The target is a YolD-like family protein from Bacteria, and the binder is a 94-residue minibinder.

Target sequence: MSDAIKGVRAKIRWKPTSAMHHLQKRKSRGHLPPDATLEDYEKIILKVLSDKSAQVYRYWYNRVPYVTVIAVVQNKQWLVMFNYDGIMESCFVLERPQQYLAKPGFEWIGFLREVDNEL

Starting binder sequence: SEELSPEERALRIEMFRQLAEFFLSTIKRKIKKGDGSASEVARRFFSYAEAFARSSDDPQEAREIAAATKEFQLRVAAALASSSSSSSSSSDDQ

In silico complex, binder last:
């Protein structure tokens, strides 16, 4: 887990065409302004992954584990999700955090500071 | 500035309350299944709550964290007391 987080911080990597799809979705949802760039979007990802008090979960979907990190950025709760190879899955605003985290498959790991200090 | 706005600080406190609800939900599920690890999950939350409160630089935030932690403690104690009553009736090793 720690290696995947460090990997995304060093270089944000997306599946083919995924970055622009997610950016457009954030703009259409009003999570980002209409003129937001991919750079603006990726700055939010890095801010989430740099918040020592960010909440870290493991999310299991179809028996595949994902790293999930949640933090407050710009007056919103942002969620960042990526696989254990450090490839982005999604990043979006949690509008209903309790409902979202109530889904099966979420496992609490710790605060980001603690996960970073592993090993 | 690195200072949190009042709205951002309120959201951080709300995130901590969400974490408490996540842990409580996990504990209640373990109790319902007869899983003996519910108390260990509660101890883990108290450890994280203490660490989070200690890292806070705002007395108001620290008080809100303490209040949420106390509420969690009371709700866990109630859930364990109810379960202990039910689980005790099935224990033959007493």

Every structure and every binding outcome described here is computed; none has been measured in an experiment.

The first candidate carries Y48→L + S88→G. Put simply, Y48→L + S88→G is predicted to make this binder stick to the target more tightly. Binder Y48, on helix 2, lies against the target's W108, G110, F111 and E114 and hydrogen-bonds to the backbone of I109. L48 gives up that bond and keeps only W108 and F111. Binder residue 88, in a loop, has no steady target contact either way. The contacts alone do not explain the gain, though a greasy leucine plausibly suits two aromatic neighbors. Both substitutions enter the baseline.

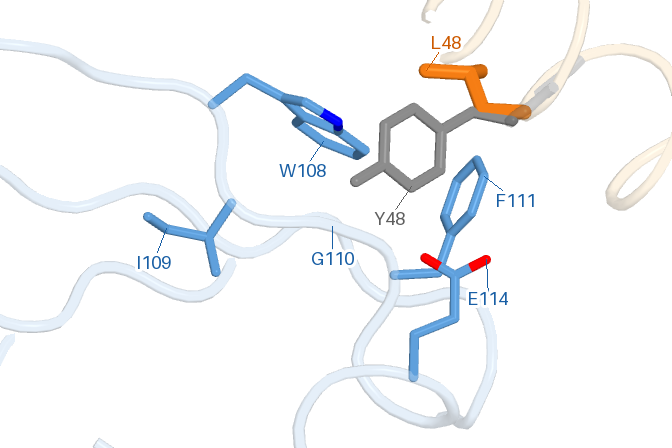
Close-up of Y48→L, with the old side chain in gray, the new one in orange and target residues W108, I109, G110, F111 and E114 in blue. Each close-up shows one of several predicted models, with close polar atoms joined by dashes; the text goes by what most predictions agree on, which may be fewer bonds.

The next candidate combines S5→G + L11→W + R12→N. If S5→G + L11→W + R12→N were made, binding of this binder to the target would probably be badly compromised. In the baseline, binder S5 hydrogen-bonds to the target's N75, L11 on helix 1 rests against V72 and N75, and R12 hydrogen-bonds to S53. The variant's own placement is too uncertain to read new contacts from. Tryptophan's bulk may be hard to fit where leucine sat, but the three changes cannot be separated. The baseline stands.

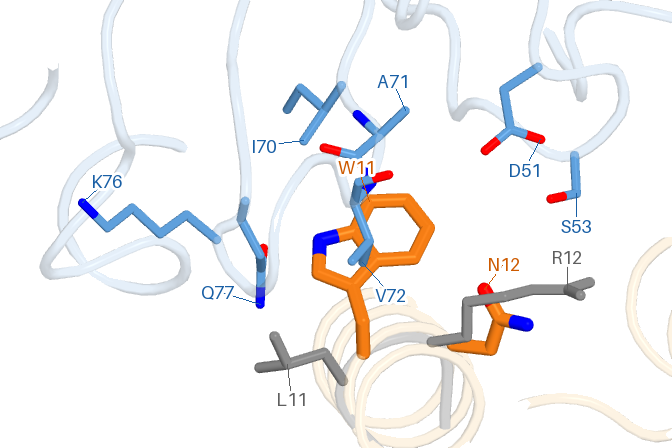
L11→W and R12→N laid onto the earlier design's pose, near target residues D51, S53, I70, A71, V72, K76 and Q77.

Another candidate carries M15→S + F22→H + L48→E. Binding-wise, the M15→S + F22→H + L48→E variant is predicted to be severely impaired. On helix 1, binder S15 keeps the backbone hydrogen bond to the target's Q55 and adds side-chain bonds to Q55 and Q77, but loses M15's contacts with I70, A71 and V72. H22 still meets Y57 and F106 but no longer W108. E48 hydrogen-bonds to W108, yet sits near E114, and two negative charges there probably repel. Binder R44 gains a bond to the backbone of I109, evidently not enough to compensate. The baseline is unchanged.

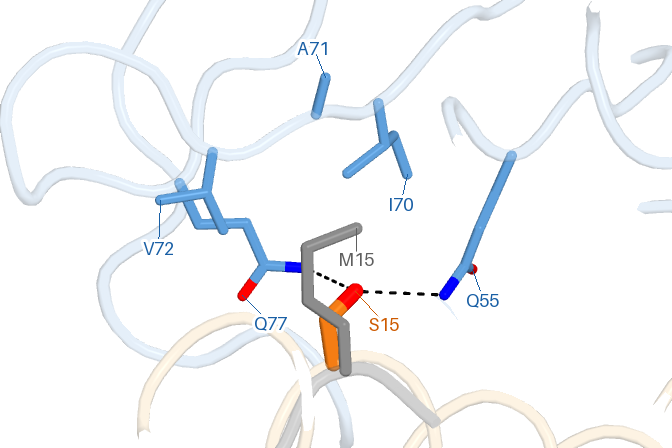
Close-up of M15→S with target residues Q55, I70, A71, V72 and Q77.

Next comes F16→M + R44→L + L48→M. Put simply, F16→M + R44→L + L48→M is predicted to make this binder stick to the target much less tightly. In the baseline, binder F16 only grazes the target's Q55 and R44 only grazes W108, while L48 lies against W108 and F111. The model finds no dependable position for the variant, so its contacts cannot be compared. Nothing here explains the size of the loss or shows which substitution causes it. The same baseline goes forward.

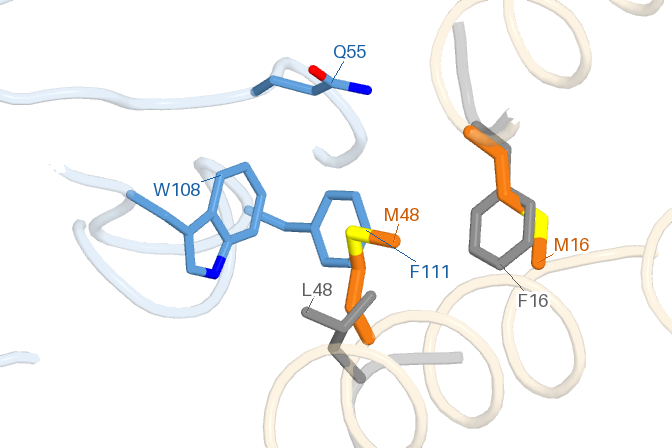
F16→M and L48→M laid onto the earlier design's pose, near target residues Q55, W108 and F111.

The following candidate has E7→Q + E8→D + Q18→E. If E7→Q + E8→D + Q18→E were made, binding of this binder to the target would probably be badly compromised. All three positions are on helix 1. Binder E8 touches the target's V72 and N75, and its side chain hydrogen-bonds to the backbone of Q74 and N75; Q18 bonds to Q77 and rests on P97; E7 makes only slight contact with N75. The shorter aspartate may not reach as glutamate does, but the modelled complex is too unsure to confirm this, and the changes came together. The baseline is kept.

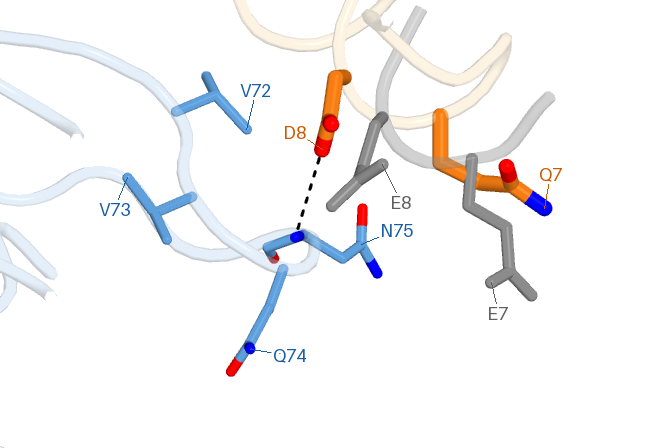
Close-up of E7→Q and E8→D with target residues V72, V73, Q74 and N75.

One candidate changes a single residue, E7→A. Binding-wise, the E7→A variant is predicted to be essentially unchanged. Binder residue 7 makes only marginal contact with the target's N75, as glutamate or as alanine. The likely reason is that this side chain contributes little to begin with. With no gain, E7 stays in the baseline.

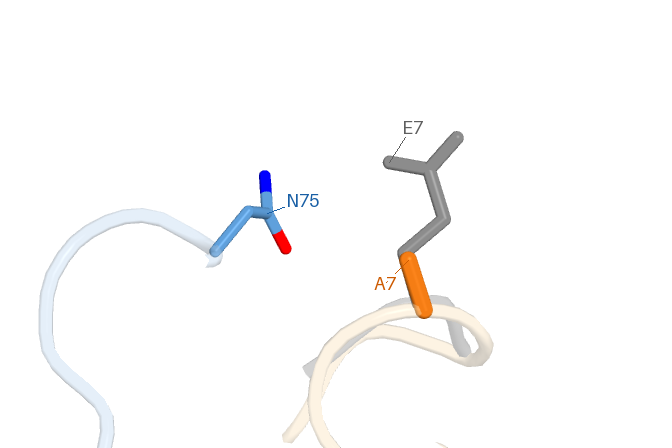
Close-up of E7→A with target residue N75.

E8→D + R12→Y is tried next. Put simply, E8→D + R12→Y is predicted to make this binder stick to the target much less tightly. In the baseline, binder E8 holds the backbone of the target's Q74 and N75, and R12 hydrogen-bonds to S53. No trustworthy arrangement emerges for the pair. Tyrosine lacks arginine's positive charge and aspartate is shorter than glutamate, so either could contribute; the result does not say which. Neither is adopted.

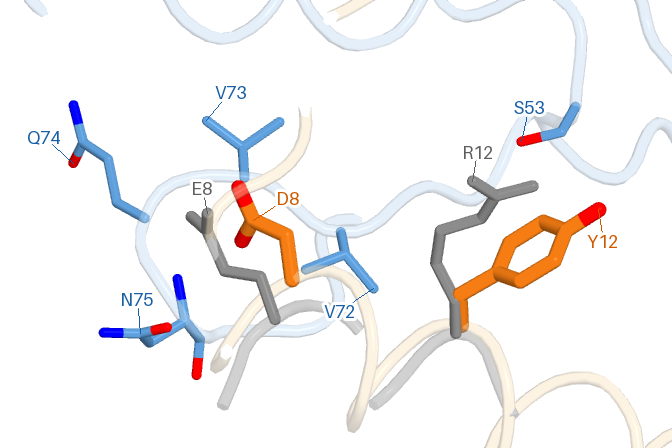
E8→D and R12→Y laid onto the earlier design's pose, near target residues S53, V72, V73, Q74 and N75.

A further candidate carries E8→K + F16→A + F52→Y. If E8→K + F16→A + F52→Y were made, binding of this binder to the target would probably be badly compromised. Binder K8 loses both hydrogen bonds to the target backbone at Q74 and N75 and keeps only light contact with V72 and N75. Residue 16 grazes Q55 before and after, and residue 52, on helix 2, stays against F111. The clearest change is at position 8, where reversing the charge probably removes a favorable interaction. The baseline holds.

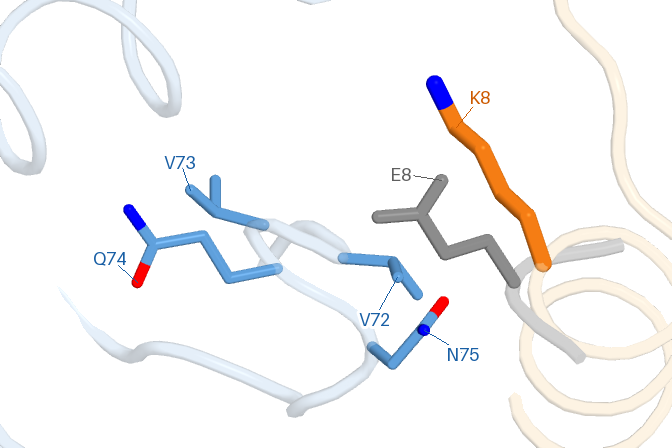
Close-up of E8→K with target residues V72, V73, Q74 and N75.

The next set is L11→Y + E21→D + F22→H. Binding-wise, the L11→Y + E21→D + F22→H variant is predicted to be severely impaired. All three residues are on helix 1: in the baseline, binder L11 meets the target's V72 and N75, E21 lies on Q98, and F22 sits among Y57, F106 and W108. The variant's placement is unresolved. Histidine is smaller and more polar than phenylalanine, which may fit this aromatic pocket poorly, but the other two changes cannot be cleared. The baseline remains.

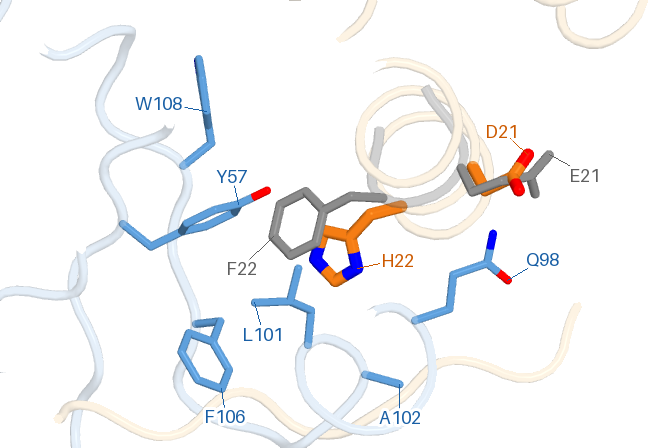
E21→D and F22→H laid onto the earlier design's pose, near target residues Y57, Q98, L101, A102, F106 and W108.

E7→T + R44→L follows. Put simply, E7→T + R44→L is predicted to make this binder stick to the target much less tightly. Both baseline contacts are slight, binder E7 with the target's N75 and R44 with W108, and the variant's pose is not reliable. Such small contacts do not explain so large a loss. Alanine at position 7 was harmless, but that does not clear threonine. Both changes are dropped.

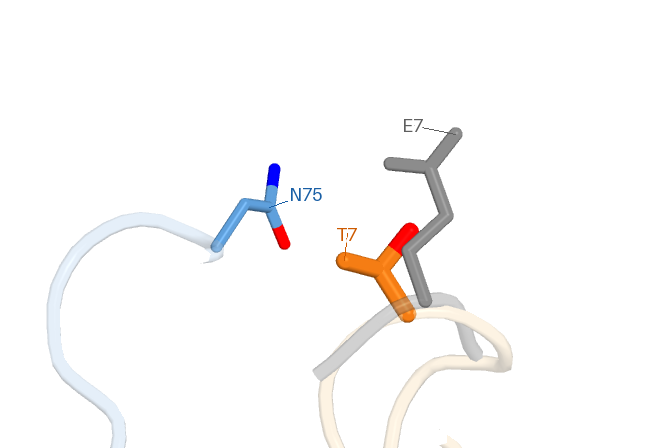
E7→T laid onto the earlier design's pose, near target residue N75.

Another candidate joins M15→S + F22→H + S82→A. If M15→S + F22→H + S82→A were made, binding of this binder to the target would probably be badly compromised. Binder S82, on helix 3, has no steady target contact, so attention falls on helix 1, where M15 covers the target's Q55, I70, A71, V72 and Q77 and F22 meets Y57, F106 and W108. Both substitutions swap greasy side chains for polar ones, a plausible cost, but the prediction gives no firm pose and does not separate them. The baseline is retained.

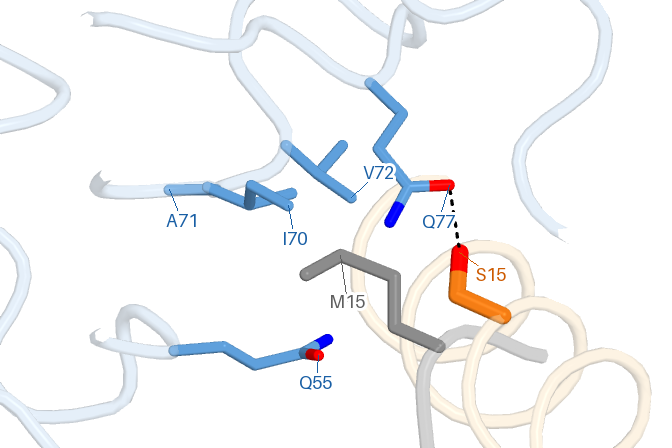
Close-up of M15→S with target residues Q55, I70, A71, V72 and Q77.

E8→V is then tested alone. Binding-wise, the E8→V variant is predicted to be severely impaired. Binder V8 loses the hydrogen bonds to the target backbone at Q74 and N75 and the contact with V72, leaving a faint touch on N75. Binder S55 gains a hydrogen bond to R113, which does not make up the difference. Valine cannot replace glutamate's charged, polar group, the probable reason for the loss. E8 stays.

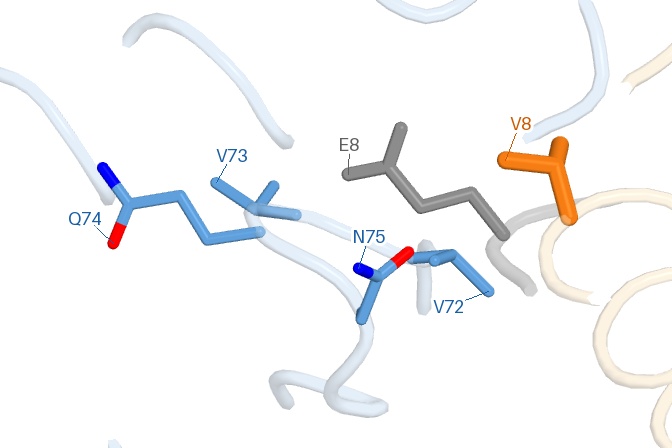
Close-up of E8→V with target residues V72, V73, Q74 and N75.

F52→Y is also tested alone. Put simply, F52→Y is predicted to make this binder stick to the target more tightly. Binder residue 52 lies against the target's F111 both before and after, so the listed contacts do not account for the gain. Tyrosine keeps the aromatic ring and adds a polar hydroxyl, which may suit a partly exposed edge. F52→Y joins Y48→L and S88→G in the baseline.

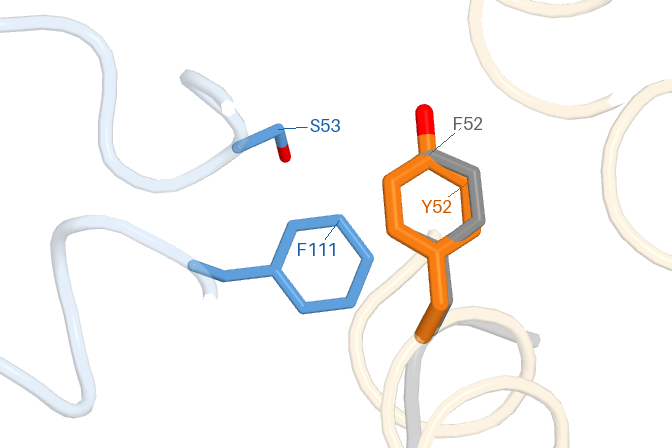
Close-up of F52→Y with target residues S53 and F111.

F22→H now appears by itself. If F22→H were made, binding of this binder to the target would probably be badly compromised. Binder H22 keeps the target's Y57 and F106 but loses E107 and W108. Elsewhere, E8 loses its bond to the backbone of N75, while Q18 gains contact with Q98. The smaller, more polar ring probably fills this aromatic site less well. This change alone is enough to be costly, so the earlier sets containing it say little about their other members. F22 is kept.

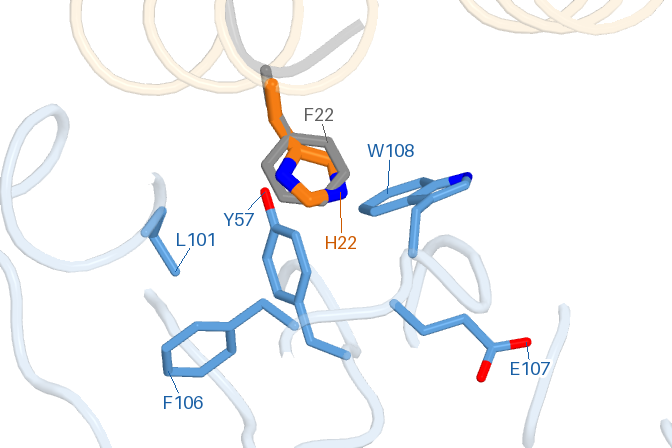
Close-up of F22→H with target residues Y57, L101, F106, E107 and W108.

The next candidate carries S5→T + M15→S + F23→Q. Binding-wise, the S5→T + M15→S + F23→Q variant is predicted to be greatly improved. Binder S15 trades M15's contacts with the target's I70, A71 and V72 for side-chain hydrogen bonds to Q55 and Q77, while keeping its backbone bond to Q55. T5 lightly touches N75, and Q23 still lies on W108. Elsewhere R12 forms a salt bridge with D51, F16 reaches F111 and F22 reaches L101. Polar serine plausibly suits two glutamines, but the credit cannot be divided among the three. All three enter the baseline.

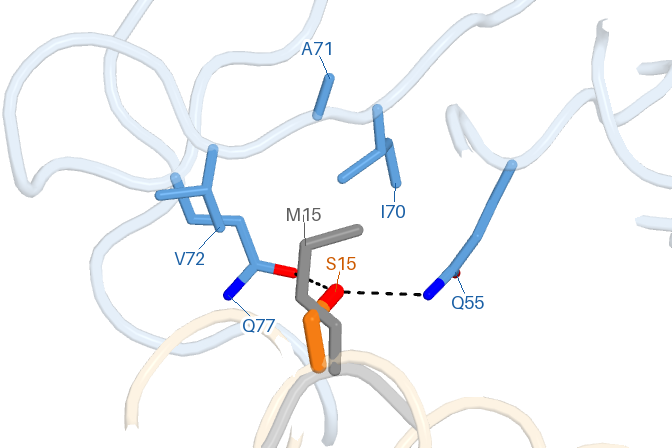
Close-up of M15→S with target residues Q55, I70, A71, V72 and Q77.

R12→Y + F45→I + Y52→K is tried on this new baseline. Put simply, R12→Y + F45→I + Y52→K is predicted to make this binder stick to the target much less tightly. Binder R12 pairs with the target's D51, bonds to S53 and touches V72; F45 lies on W108; Y52 lies on S53 and F111. The variant's binding position is not settled. Losing the positive charge opposite D51 is one likely cost, though two aromatic residues vanish as well. None of the three is adopted.

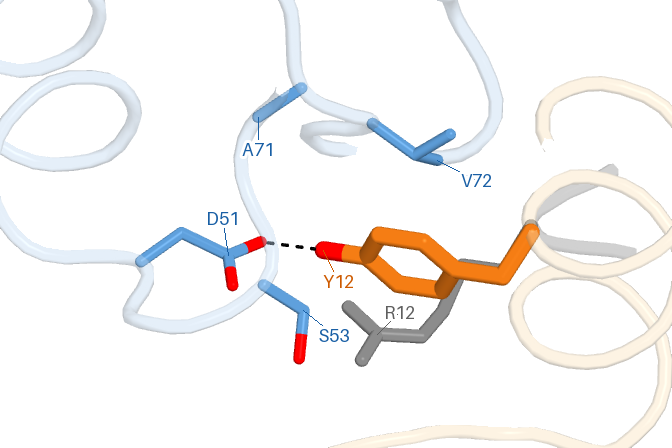
Close-up of R12→Y with target residues D51, S53, A71 and V72.

Q18→L is made alone. If Q18→L were made, binding of this binder to the target would probably be left nearly untouched. Binder L18 loses the hydrogen bond to the target's Q77, stays on P97 and adds contact with Q98. The greasier contact may offset the lost bond. Q18 remains in the baseline.

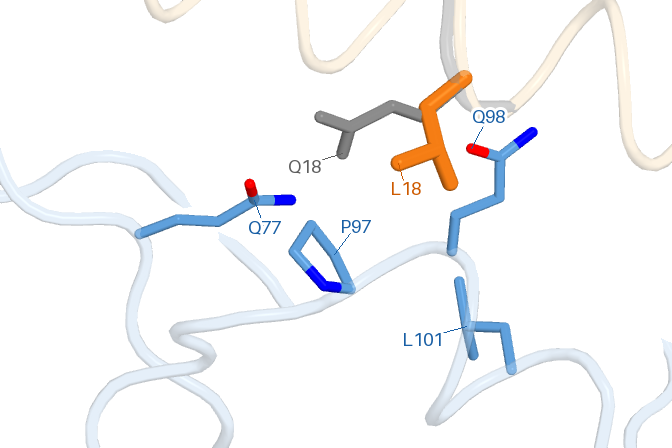
Close-up of Q18→L with target residues Q77, P97, Q98 and L101.

Q18→D + L19→P + L48→Y is tried together. Binding-wise, the Q18→D + L19→P + L48→Y variant is predicted to be roughly unchanged. Binder D18 swaps its bond to the target's Q77 for one to Q98 and stays on P97. P19 keeps Q55, W108 and F111 but loses Y57. Y48 keeps W108, F111 and E114 and adds G110. Small gains and losses may cancel, so no single change can be called neutral. The baseline is not replaced.

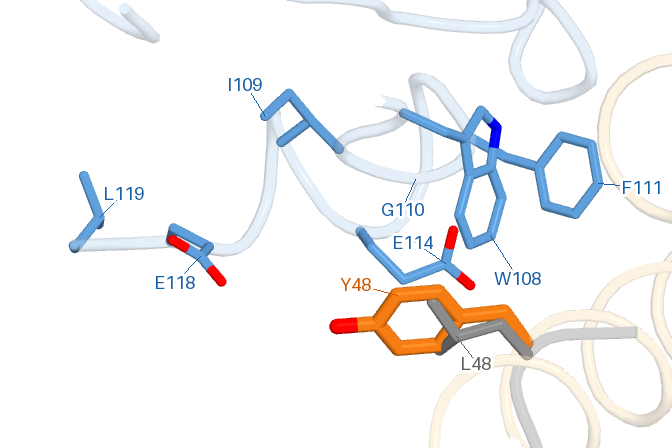
Close-up of L48→Y with target residues W108, I109, G110, F111, E114, E118 and L119.

The best design overall is therefore the one carrying S5→T, M15→S, F23→Q, Y48→L, F52→Y and S88→G, predicted to bind far better than the starting binder.

Best binder sequence: SEELTPEERALRIESFRQLAEFQLSTIKRKIKKGDGSASEVARRFFSLAEAYARSSDDPQEAREIAAATKEFQLRVAAALASSSSSSGSSSDDQ

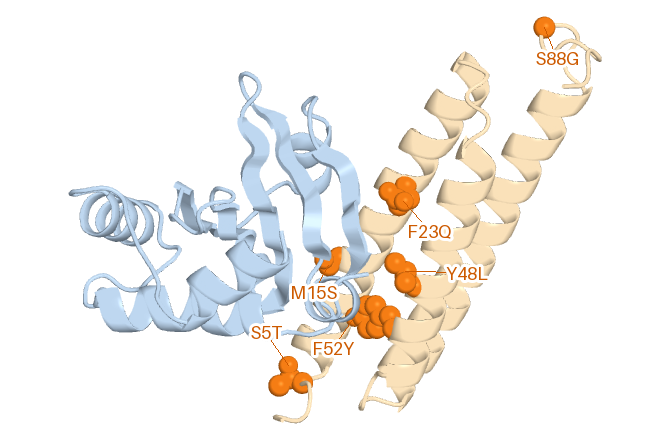
The whole complex, with the target in pale blue, the binder in pale orange and the side chains that differ from the start as orange spheres.

For this target, the predictions favor a binder that lays two helices across an aromatic patch with polar edges. On helix 1, position 22 wants a large aromatic side chain against the target's Y57, L101, F106 and W108; histidine is costly even alone. Position 8 favors glutamate: valine alone is costly, and lysine and aspartate appear only in losing combinations. In the best design's model, however, E8 keeps only its contact with N75, so its hydrogen bonds are not the whole story. Position 12 appears to want a positive charge facing D51, and position 15 a small polar residue near Q55 and Q77, although both readings rest on combined changes. Leucine at position 11 is worth keeping near V72, N75 and K76, with the same caution. Position 18 tolerates leucine, and position 7 tolerates alanine.

On helix 2, position 48 favors leucine against W108 and F111. Tyrosine may be tolerable, but an acid there would sit near E114 and is best avoided. Position 52 favors tyrosine beside S53 and F111. Keeping F45 on W108 and R44 bonded to the backbone of I109 is the cautious choice, since their replacements appear only in losing groups.